The target is a bacterial HTH LysR-type domain-containing protein: MEYKTTAKLVIQACDKDLPGVFGHGCVLLLQGIAREHSLNRAAKSMGMAYSKAWRIVNEAEGQLGCKLIERDGARGSTLTPAGERAIAVYEELQADINNVIATKANDLIASIKE

The starting binder is an antibody Fv with heavy and light variable domains: VH: QVQLQESGPGLVKPSETLSLTCTVSGFSVSKASWHWVRQAPGKGLEWLGVIFKSGNTKYNTPFTSRLTISVDTSKNQFSLKLSSVTAADTAVYYCARDYLGALDHWGQGTLVTVSS VL: EIVLTQSPDFQSVTPKEKVTITCRASQSVNKSLHWYQQKPDQSPKLLIKHANTLLSGIPSRFSGSGSGTDFTLTINSLEAEDAATYYCQQSDEWPYTFGQGTKLEIK

Modelled complex:
């Protein structure tokens, strides 16, 4: 039997009082904001309600302790430097996780039947 | 080892477009953000702009109408075009790699002189 | 935009002495402040990232401290090869900005 193994990274502060996470959904929204200059348009492009998109970004800002988006005058919204770094950090960590899985998962899973 | 090298004409006439290329070796240009920084003779460092992995750009305010930064992944290069140059654009131009806000690798720099 | 003001602009220093260079930001940059060394006719070289993290291969006589608006680069026992211009740079807000530079000479 052949298996597909995947993992999705979730980043949370140790403070249990903070809601939500910083995860893949937020990364997609941030990338959409960088492209569309609008949270509303980023949400629409993902088929996501605006109120959900706002909550995802807002909770991620709380988790990371910094602003991820800012207003760019009449041009709408853009990412802060922290917003750009958040995407980069998430992608780097997720890629490393994927590499560990690609290297180890099949052999480890096969050992279950031994 | 990551290495960056600027190339392009050292002399540009006023009102023309300054065009430079940064060749990246030992690292994929598609996996980082890349900056241009310049230094007028005897002066300090001036940040010009950045291109992100997404292809999006940010330019320093004085340059928003004149500056274009682009990437050529097939050649592992990124480039700068600065239009309508004047003598004030005479400087050494550096390309640099961004890692989490710090510019951790720089090219040698190339002097561009704007003169008739 | 965030203005970074370095002090002093210039300092002539005796070898083996301790050198302190300051960088003050016009608003908080948290720890998003980096230090570069530039020798004559060379490109800048990253020494310290994120206020206090020394890059691999940089001598341990270099150190950085600070957070928020006030930052310090320290060279504990100056060597002749440290004669250079030093720049701070912030990455907390667009555009990235540099300090005006501090030139160190050896007496």
């Amino acid at each position: 039997m052949e298996y597909k193994t995947t993992a999705k990274l979730v980043i949370q502060a140790c403070d249990k009082d903070l809601p939500g996470v910083f995860g893949h959904g937020c990364v997609l929204l941030l990338q959409g904001i960088a492209r569309e200059h609008s949270l509303n348009r980023a949400a629409k492009s993902m088929g996501m309600a605006y109120s959900k998109a706002w909550r995802i970004v807002n909770e991620a800002e709380g988790q990371l302790g910094c602003k991820l988006i800012e207003r760019d005058g009449a041009r709408g919204s853009t990412l802060t430097p922290a917003g750009e770094r958040a995407i980069a950090v998430y992608e780097e960590l997720q890629a490393d996780i994927n590499n560990v899985i690609a290297t180890k998962a099949n052999d480890l899973i096969a050992s279950i039947k031994e | 080892q990551v290495q960056l090298q600027e190339s392009g004409p050292g002399l540009v006439k006023p009102s023309e477009t300054l065009s430079l290329t940064c060749t990246v070796s030992g690292f994929s240009v598609s996996k980082a953000s890349w900056h241009w920084v310049r230094q007028a003779p005897g002066k300090g460092l001036e940040w010009l702009g950045v291109i992100f992995k997404s292809g999006n750009t940010k330019y320093n305010t004085p340059f928003t109408s004149r500056l274009t930064i682009s990437v050529d992944t097939s050649k592992n290069q990124f480039s700068l075009k600065l239009s309508s140059v004047t003598a004030a654009d005479t400087a050494v131009y550096y390309c640099a790699r961004d890692y989490l806000g710090a510019l951790d690798h720089w090219g040698q720099g190339t002097l561009v002189t704007v003169s008739s | 935009e965030i203005v970074l003001t370095q002090s002093p602009d210039f300092q002539s220093v005796t070898p083996k002495e301790k050198v302190t260079i300051t960088c003050r930001a016009s608003q908080s940059v948290n720890k998003s402040l980096h230090w570069y060394q530039q020798k004559p006719d060379q490109s800048p070289k990253l020494l310290i990232k994120h206020a206090n993290t020394l890059l691999s291969g940089i001598p341990s006589r270099f150190s950085g401290s600070g957070s928020g608006t006030d930052f310090t680069l320290t060279i504990n026992s100056l060597e002749a090869e440290d004669a250079a211009t030093y720049y701070c740079q912030q990455s907390d807000e667009w555009p990235y900005t540099f300090g005006q530079g501090t030139k160190l000479e050896i007496k």

Numbering is sequential along each chain, and binder residues are marked heavy or light. All structures and binding effects here are model predictions, not experimental findings.

The site is mostly helical, taking in target Pro81, Glu84, Arg85, Val89, Glu91 and Glu92, with Ala34 and the strand residues Thr78 and Leu79 nearby. In the starting design, heavy Lys53 forms a salt bridge with target Glu91, heavy Lys58 hydrogen-bonds to target Thr78, and further contacts come from CDR-H2, CDR-H3 and CDR-L3. Each variant is made from the running best, initially this design, and compared with it.

## Heavy Tyr99Trp

What happens when heavy Tyr99, in CDR-H3, becomes tryptophan?

Prediction: The variant is predicted to bind more weakly and is set aside. The tyrosine hydrogen-bonds to target Glu92, whereas the tryptophan variant cannot be placed confidently on the target. Tryptophan can also donate a hydrogen bond, but its donor sits elsewhere on a larger ring system and may not reach the carboxylate.

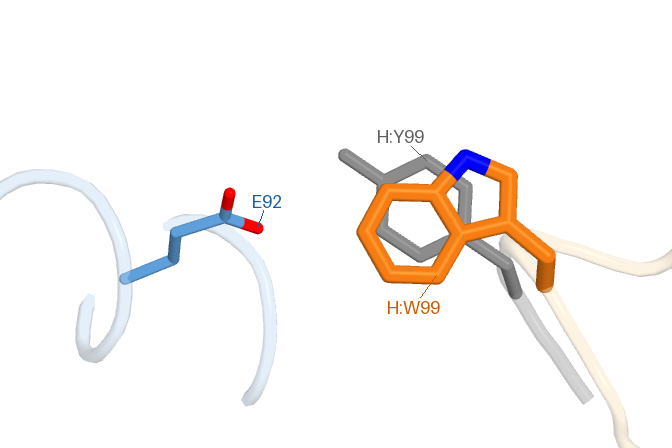
Heavy Tyr99Trp beside target Glu92, with the old side chain in gray, the new one in orange and the target in blue. These views use one predicted model apiece and draw its polar contacts as dashes; a bond that most other predictions lack is treated as absent in the text.

## Light Trp94Ile

How does isoleucine compare with light Trp94 in CDR-L3?

Prediction: Predicted affinity falls, so tryptophan stays. It hydrogen-bonds to the backbone of target Leu79 and rests against target Pro81. No reliable binding arrangement emerges with isoleucine, whose side chain is hydrophobic but offers neither a donor nor a broad, flat face. Either loss could matter.

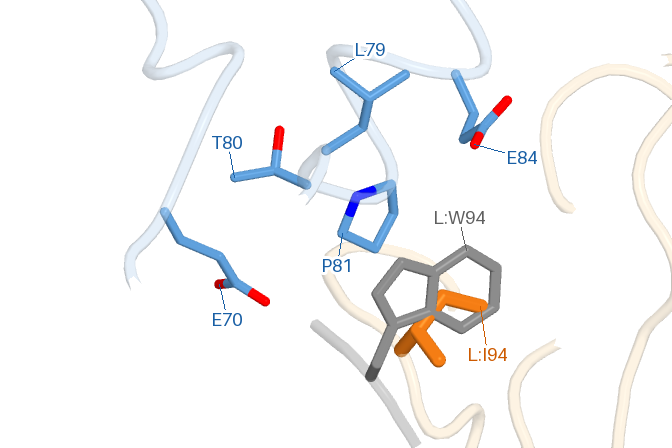
Light Trp94Ile, overlaid on the earlier design's pose, near target Leu79, Thr80 and Pro81.

## Heavy Gly101Ala

What does adding a methyl group to CDR-H3, through heavy Gly101Ala, do?

Prediction: Weaker binding is predicted, and glycine is kept. It only grazes target Arg85, and the variant's placement is uncertain, so the contacts do not explain the result. The loop may need glycine's small size or unusual backbone freedom.

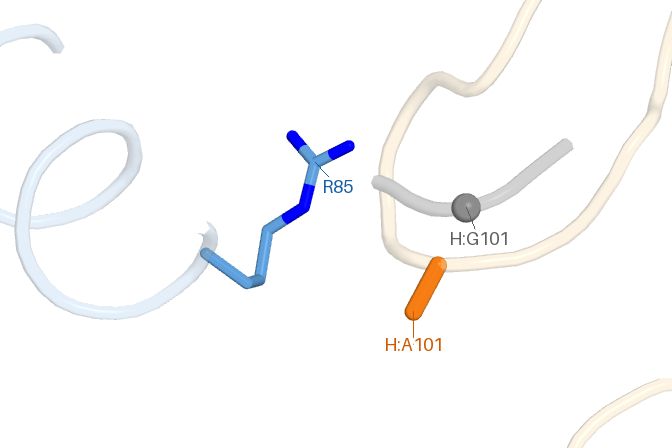
Heavy Gly101Ala beside target Arg85.

## Light Tyr96Asp

Light Tyr96 lies in CDR-L3 near target Arg85. What if it becomes aspartate?

Prediction: The predicted affinity falls, leaving the running best unchanged. Tyrosine makes only marginal contact with the arginine, and a negative charge might seem a natural partner. Yet the variant yields no dependable model of the complex. The ring may support the surrounding loops in a way that a short, charged side chain cannot.

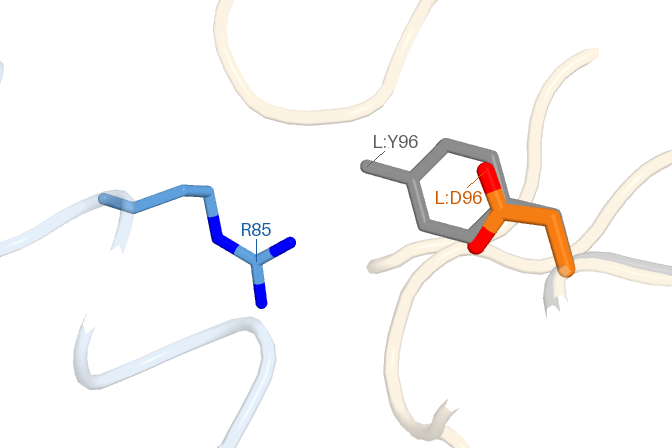
Light Tyr96Asp, overlaid on the earlier design's pose, with target Arg85.

## Heavy Tyr99His

How does a smaller ring fare in CDR-H3, with heavy Tyr99His?

Prediction: This variant is predicted to bind more weakly, and tyrosine remains. With histidine the binding geometry is unresolved, so nothing can be seen replacing the hydrogen bond to target Glu92. Together with the tryptophan result, this suggests that the reach and direction of tyrosine's hydroxyl matter more than aromatic character alone.

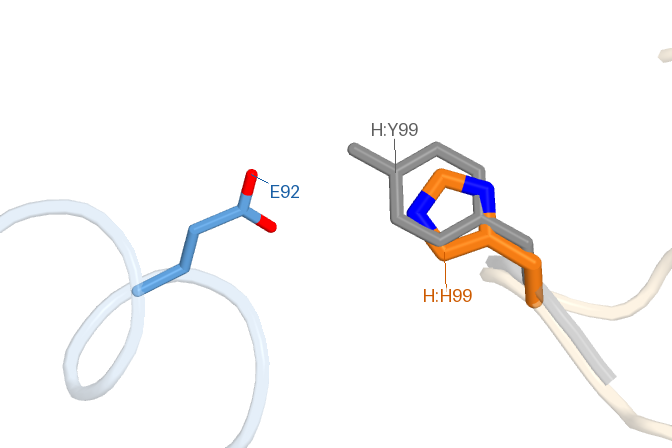
Heavy Tyr99His beside target Glu92.

## Light Ser32Phe

What follows when light Ser32, in CDR-L1, becomes phenylalanine?

Prediction: Predicted affinity rises, and the variant becomes the running best. Serine scarcely reaches target Arg85, while phenylalanine packs against it. An aromatic face suits arginine's flat guanidinium group and long hydrocarbon stem, which probably explains the gain. Elsewhere, heavy Tyr99 gains packing against target Glu92.

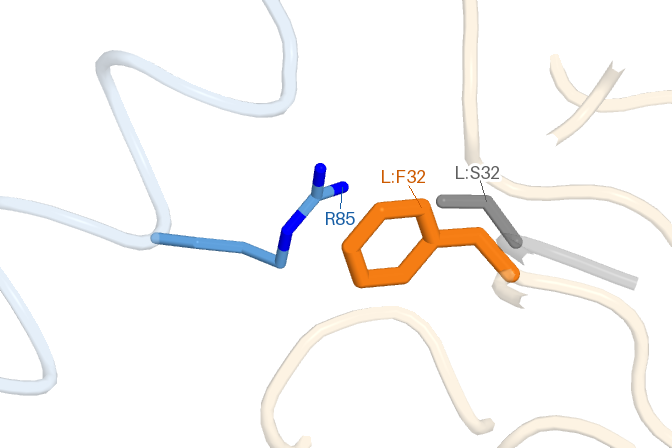
Light Ser32Phe beside target Arg85.

## Light Asp92Leu

What is the effect of exchanging charge for hydrophobic bulk in CDR-L3, with light Asp92Leu?

Prediction: The variant is predicted to bind far more weakly and is dropped. Aspartate only brushes target Pro81 and Arg85, and the leucine variant has no trustworthy placement. Such light contact does not account for so large a loss. Aspartate may shape the loop or offset the arginine's charge from a distance.

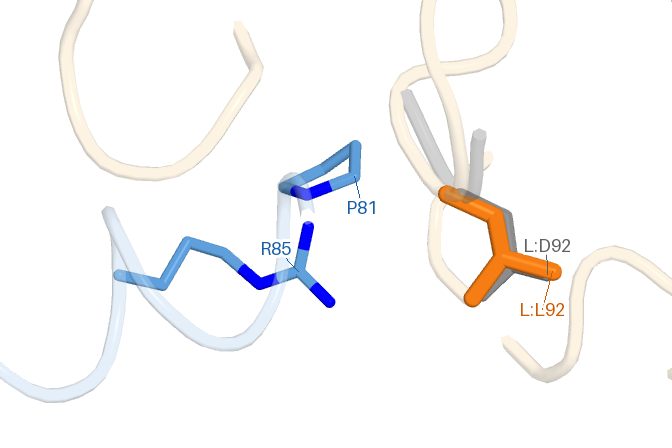
Light Asp92Leu, overlaid on the earlier design's pose, with target Pro81 and Arg85.

## Heavy Phe52Ile

How does binding respond when heavy Phe52, in CDR-H2, becomes isoleucine?

Prediction: Predicted affinity falls, so phenylalanine is retained. Both side chains pack against target Glu84, but other contacts shift. Heavy Lys58 gains a hydrogen bond to target Thr78 relative to the running best, and light Tyr96 meets target Pro81. Meanwhile heavy Tyr99 and Leu100 lose their packing against target Glu92 and Val89, respectively. The change of shape may seat CDR-H3 less snugly.

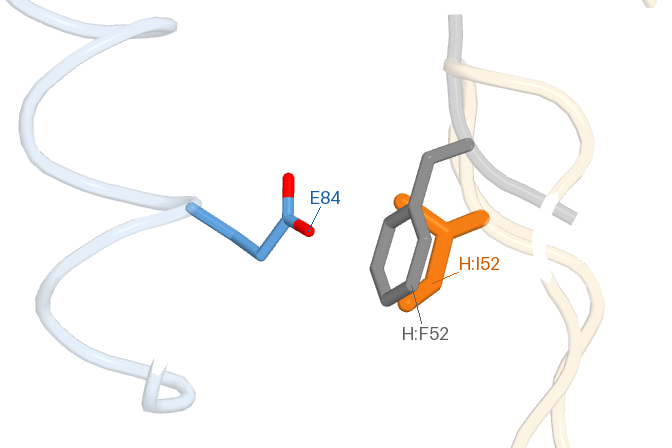
Heavy Phe52Ile beside target Glu84.

## Heavy Ser54Gln

What does a longer polar side chain do in CDR-H2, with heavy Ser54Gln?

Prediction: This variant is predicted to bind far more tightly and takes over as the running best. Serine hardly contacts target Ala34, whereas glutamine packs against target Gln31 and Ala34 and hydrogen-bonds to Glu84. Heavy Asn56 also trades its hydrogen bond to the target Ala34 backbone for one to Glu84. The extra reach seems to let both amides engage the same carboxylate.

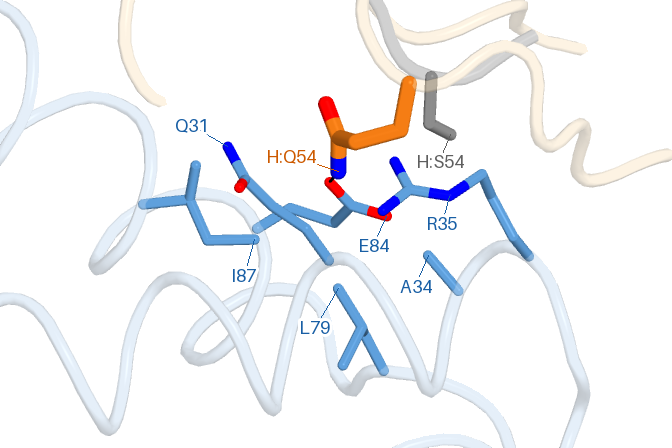
Heavy Ser54Gln among target residues including Gln31, Ala34 and Glu84.

## Light Phe32Ala

What if light Phe32, in CDR-L1, now becomes alanine?

Prediction: Predicted affinity falls sharply, and phenylalanine stays. Its ring lies against target Arg85, and with only a methyl group there, the complex cannot be modelled with confidence. Alanine, like the original serine, is probably too short to cover the arginine.

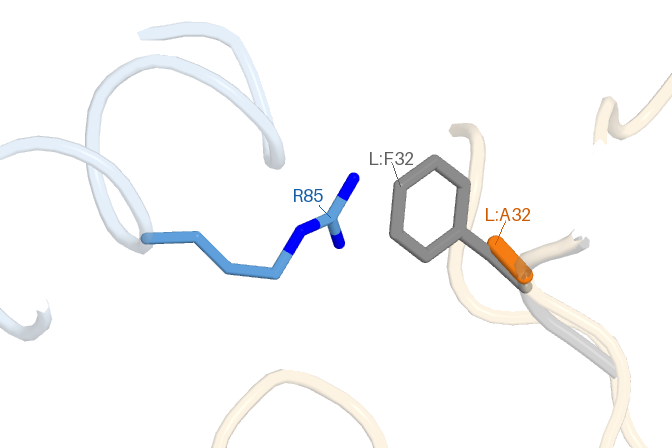
Light Phe32Ala beside target Arg85.

## Light Ser91Arg

How does arginine fare in place of light Ser91 in CDR-L3?

Prediction: Much weaker binding is predicted, so the mutation is not kept. Serine hydrogen-bonds to target Arg85 through its backbone, a contact that could in principle survive a change of side chain. The variant, however, finds no convincing fit. A long, positive side chain may crowd the site and repel the target's arginine.

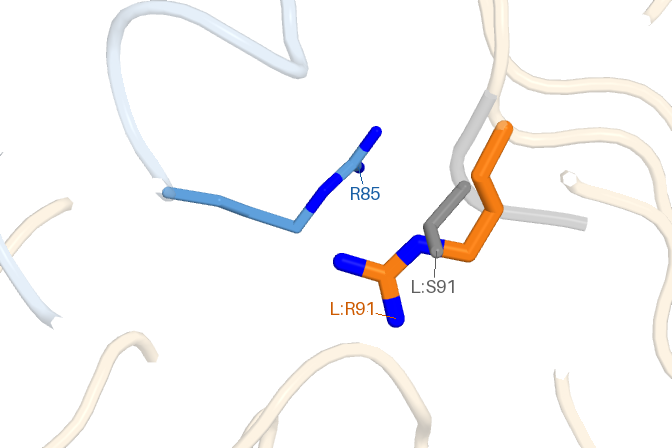
Light Ser91Arg beside target Arg85.

## Heavy Asn56Asp

What comes of turning an amide into a carboxylate in CDR-H2, with heavy Asn56Asp?

Prediction: The variant is predicted to bind more weakly, and asparagine remains. Both residues pack against target Ala34, but asparagine's hydrogen bond to target Glu84 gives way to a close approach of negative charges. Since the shapes are so similar, the lost donor and added repulsion are the likely causes.

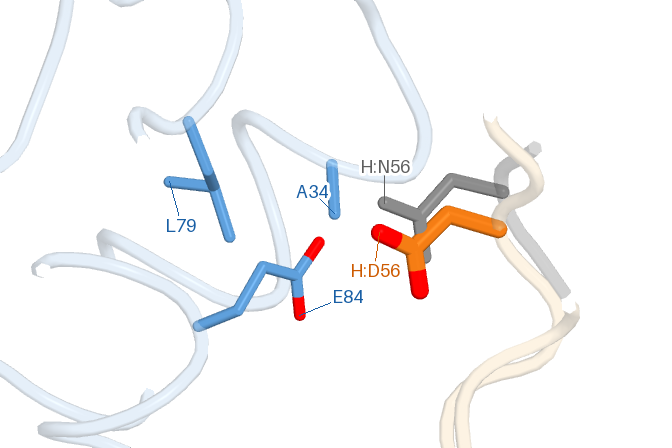
Heavy Asn56Asp with target Ala34, Leu79 and Glu84.

## Light Phe32His

How does histidine compare with light Phe32 in CDR-L1?

Prediction: Predicted affinity is about the same, and the running best keeps phenylalanine. Histidine preserves the packing against target Arg85 and adds a hydrogen bond to it. That bond brings no clear benefit, perhaps because it replaces bonds to water. Across the residues tried here, a ring against the arginine appears to be what counts.

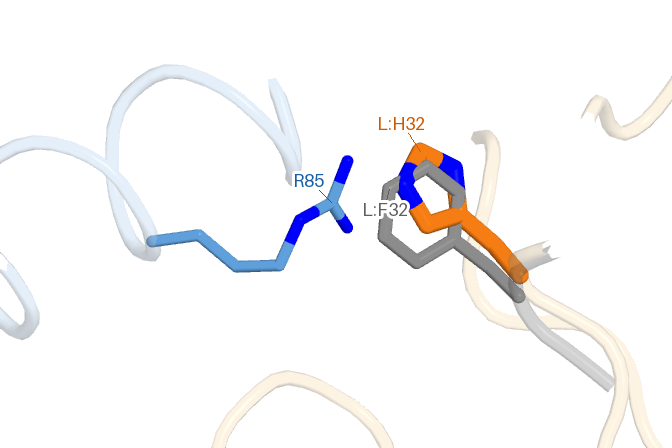
Light Phe32His beside target Arg85.

## Light Tyr96Phe

What happens when light Tyr96Phe removes a hydroxyl from CDR-L3?

Prediction: Tighter binding is predicted, making this the new running best. Tyrosine has no consistent target contact by this stage, while phenylalanine packs against target Pro81. Without the hydroxyl, the ring may settle more easily against the nonpolar proline. A preference for a nonpolar ring would also fit the earlier aspartate result.

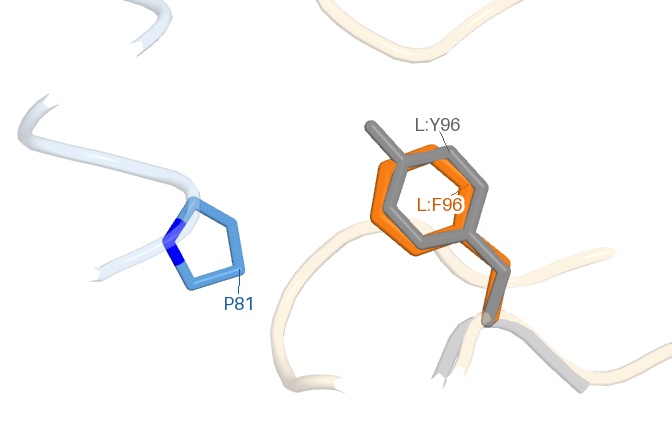
Light Tyr96Phe beside target Pro81.

## Heavy Leu100Trp

What does a larger hydrophobic residue do in CDR-H3, with heavy Leu100Trp?

Prediction: Predicted affinity falls steeply, so leucine is kept. It nestles against target Arg85 and Val89, a helical turn apart, whereas the tryptophan variant has no well-defined bound position. The space there is probably too tight for a rigid double ring.

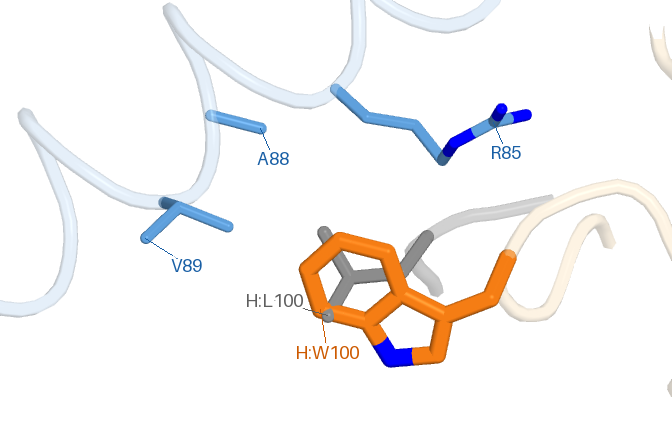
Heavy Leu100Trp with target Arg85, Ala88 and Val89.

## Light Trp94Tyr

How does another aromatic residue fare in CDR-L3, with light Trp94Tyr?

Prediction: The variant is predicted to bind more weakly and is set aside. Tyrosine still packs against target Pro81, but loses tryptophan's packing against Thr80 and its hydrogen bond to the Leu79 backbone. Light Phe96 also loses its packing against target Pro81. As with isoleucine, the replacement seems unable to match tryptophan's combination of breadth and a well-placed donor.

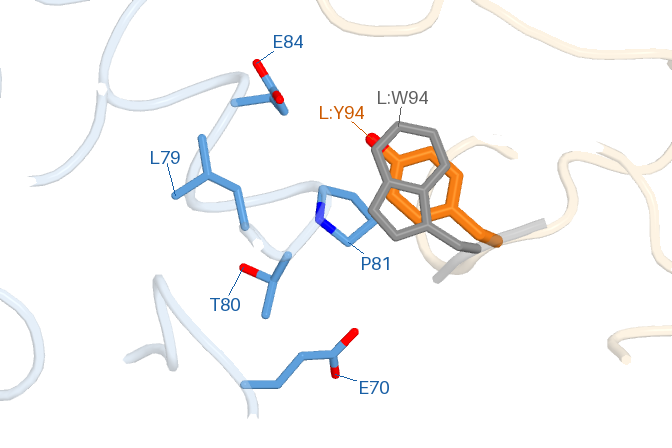
Light Trp94Tyr near target Leu79, Thr80 and Pro81.

## Heavy Leu100Asp

What if heavy Leu100, in CDR-H3, becomes aspartate?

Prediction: Far weaker binding is predicted, and leucine stays. Although aspartate could in principle pair with target Arg85, no reliable complex emerges. Leucine's packing against target Arg85 and Val89 suggests a nonpolar patch, where burying a charge would be costly. Taken with tryptophan, this points to a need for both moderate size and hydrophobicity.

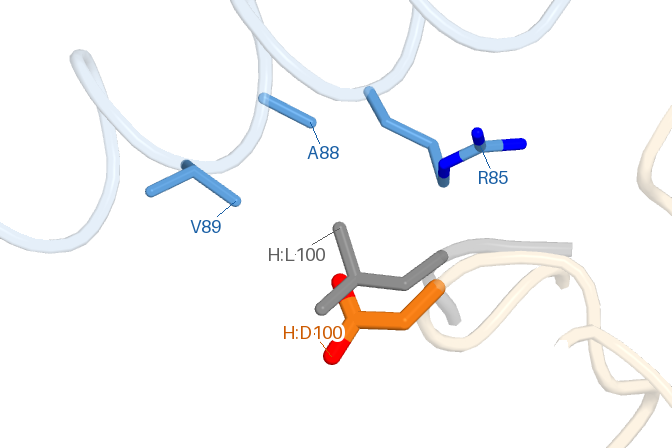
Heavy Leu100Asp, overlaid on the earlier design's pose, with target Arg85, Ala88 and Val89.

## Heavy Phe52Leu

How does leucine compare with heavy Phe52 in CDR-H2?

Prediction: Predicted affinity falls, and the running best is unchanged. Leucine packs against target Glu84 as phenylalanine does, but heavy Asn56 loses its hydrogen bond to that glutamate. Both aliphatic replacements keep the local contact and disturb others, so the ring may help position the wider interface.

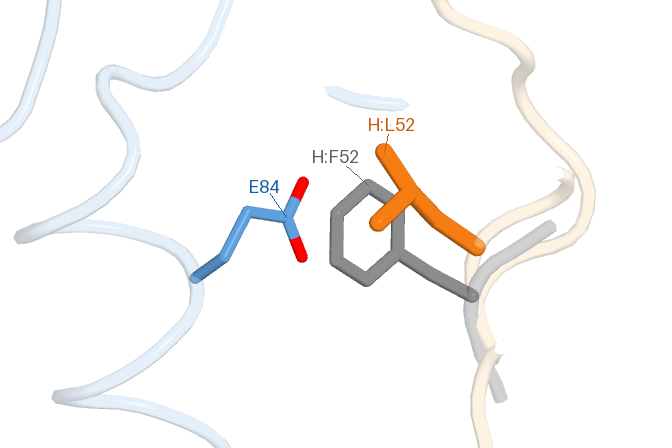
Heavy Phe52Leu beside target Glu84.

## The overall best and what the target favors

The overall best carries heavy Ser54Gln, light Ser32Phe and light Tyr96Phe. It is predicted to bind far more tightly than the start, and its interface is modelled with confidence.

Its sequence is: VH: QVQLQESGPGLVKPSETLSLTCTVSGFSVSKASWHWVRQAPGKGLEWLGVIFKQGNTKYNTPFTSRLTISVDTSKNQFSLKLSSVTAADTAVYYCARDYLGALDHWGQGTLVTVSS VL: EIVLTQSPDFQSVTPKEKVTITCRASQSVNKFLHWYQQKPDQSPKLLIKHANTLLSGIPSRFSGSGSGTDFTLTINSLEAEDAATYYCQQSDEWPFTFGQGTKLEIK

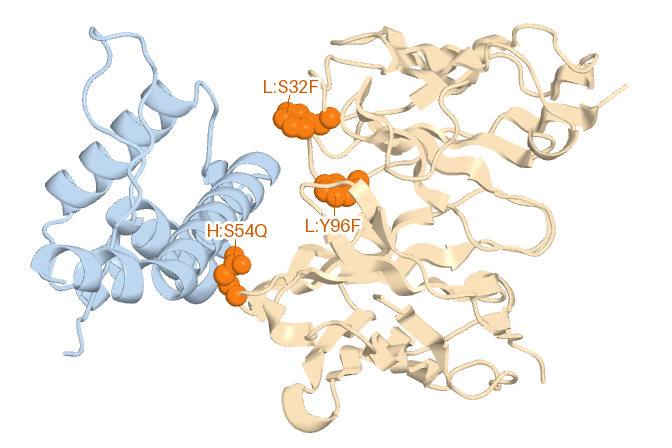
The whole final complex, with the target in pale blue, the binder in pale orange and the side chains that differ from the start as orange spheres.

The predictions favor a binder built around target Glu84 and Arg85. Glu84 is best served by neutral amide donors at heavy 54 and 56, with phenylalanine at heavy 52. Arg85 favors a ring at light 32, either phenylalanine or histidine, a backbone hydrogen bond from the small light Ser91, and leucine at heavy 100, which also covers target Val89.

On one side of this center, the predictions favor light Trp94 against target Leu79, Thr80 and Pro81, with light Phe96 also meeting the proline and heavy Lys58 bonding to target Thr78. On the other, heavy Tyr99 bonds to target Glu92 and heavy Lys53 pairs with target Glu91, though neither lysine is tested by mutation.

The predictions argue against placing like charges beside target Glu84 or Arg85, putting aspartate at light 96 or heavy 100, enlarging heavy 100 to tryptophan, or removing the interface's aromatic rings. They also favor keeping heavy Gly101 and light Asp92, which appear to matter despite having little direct contact with the target.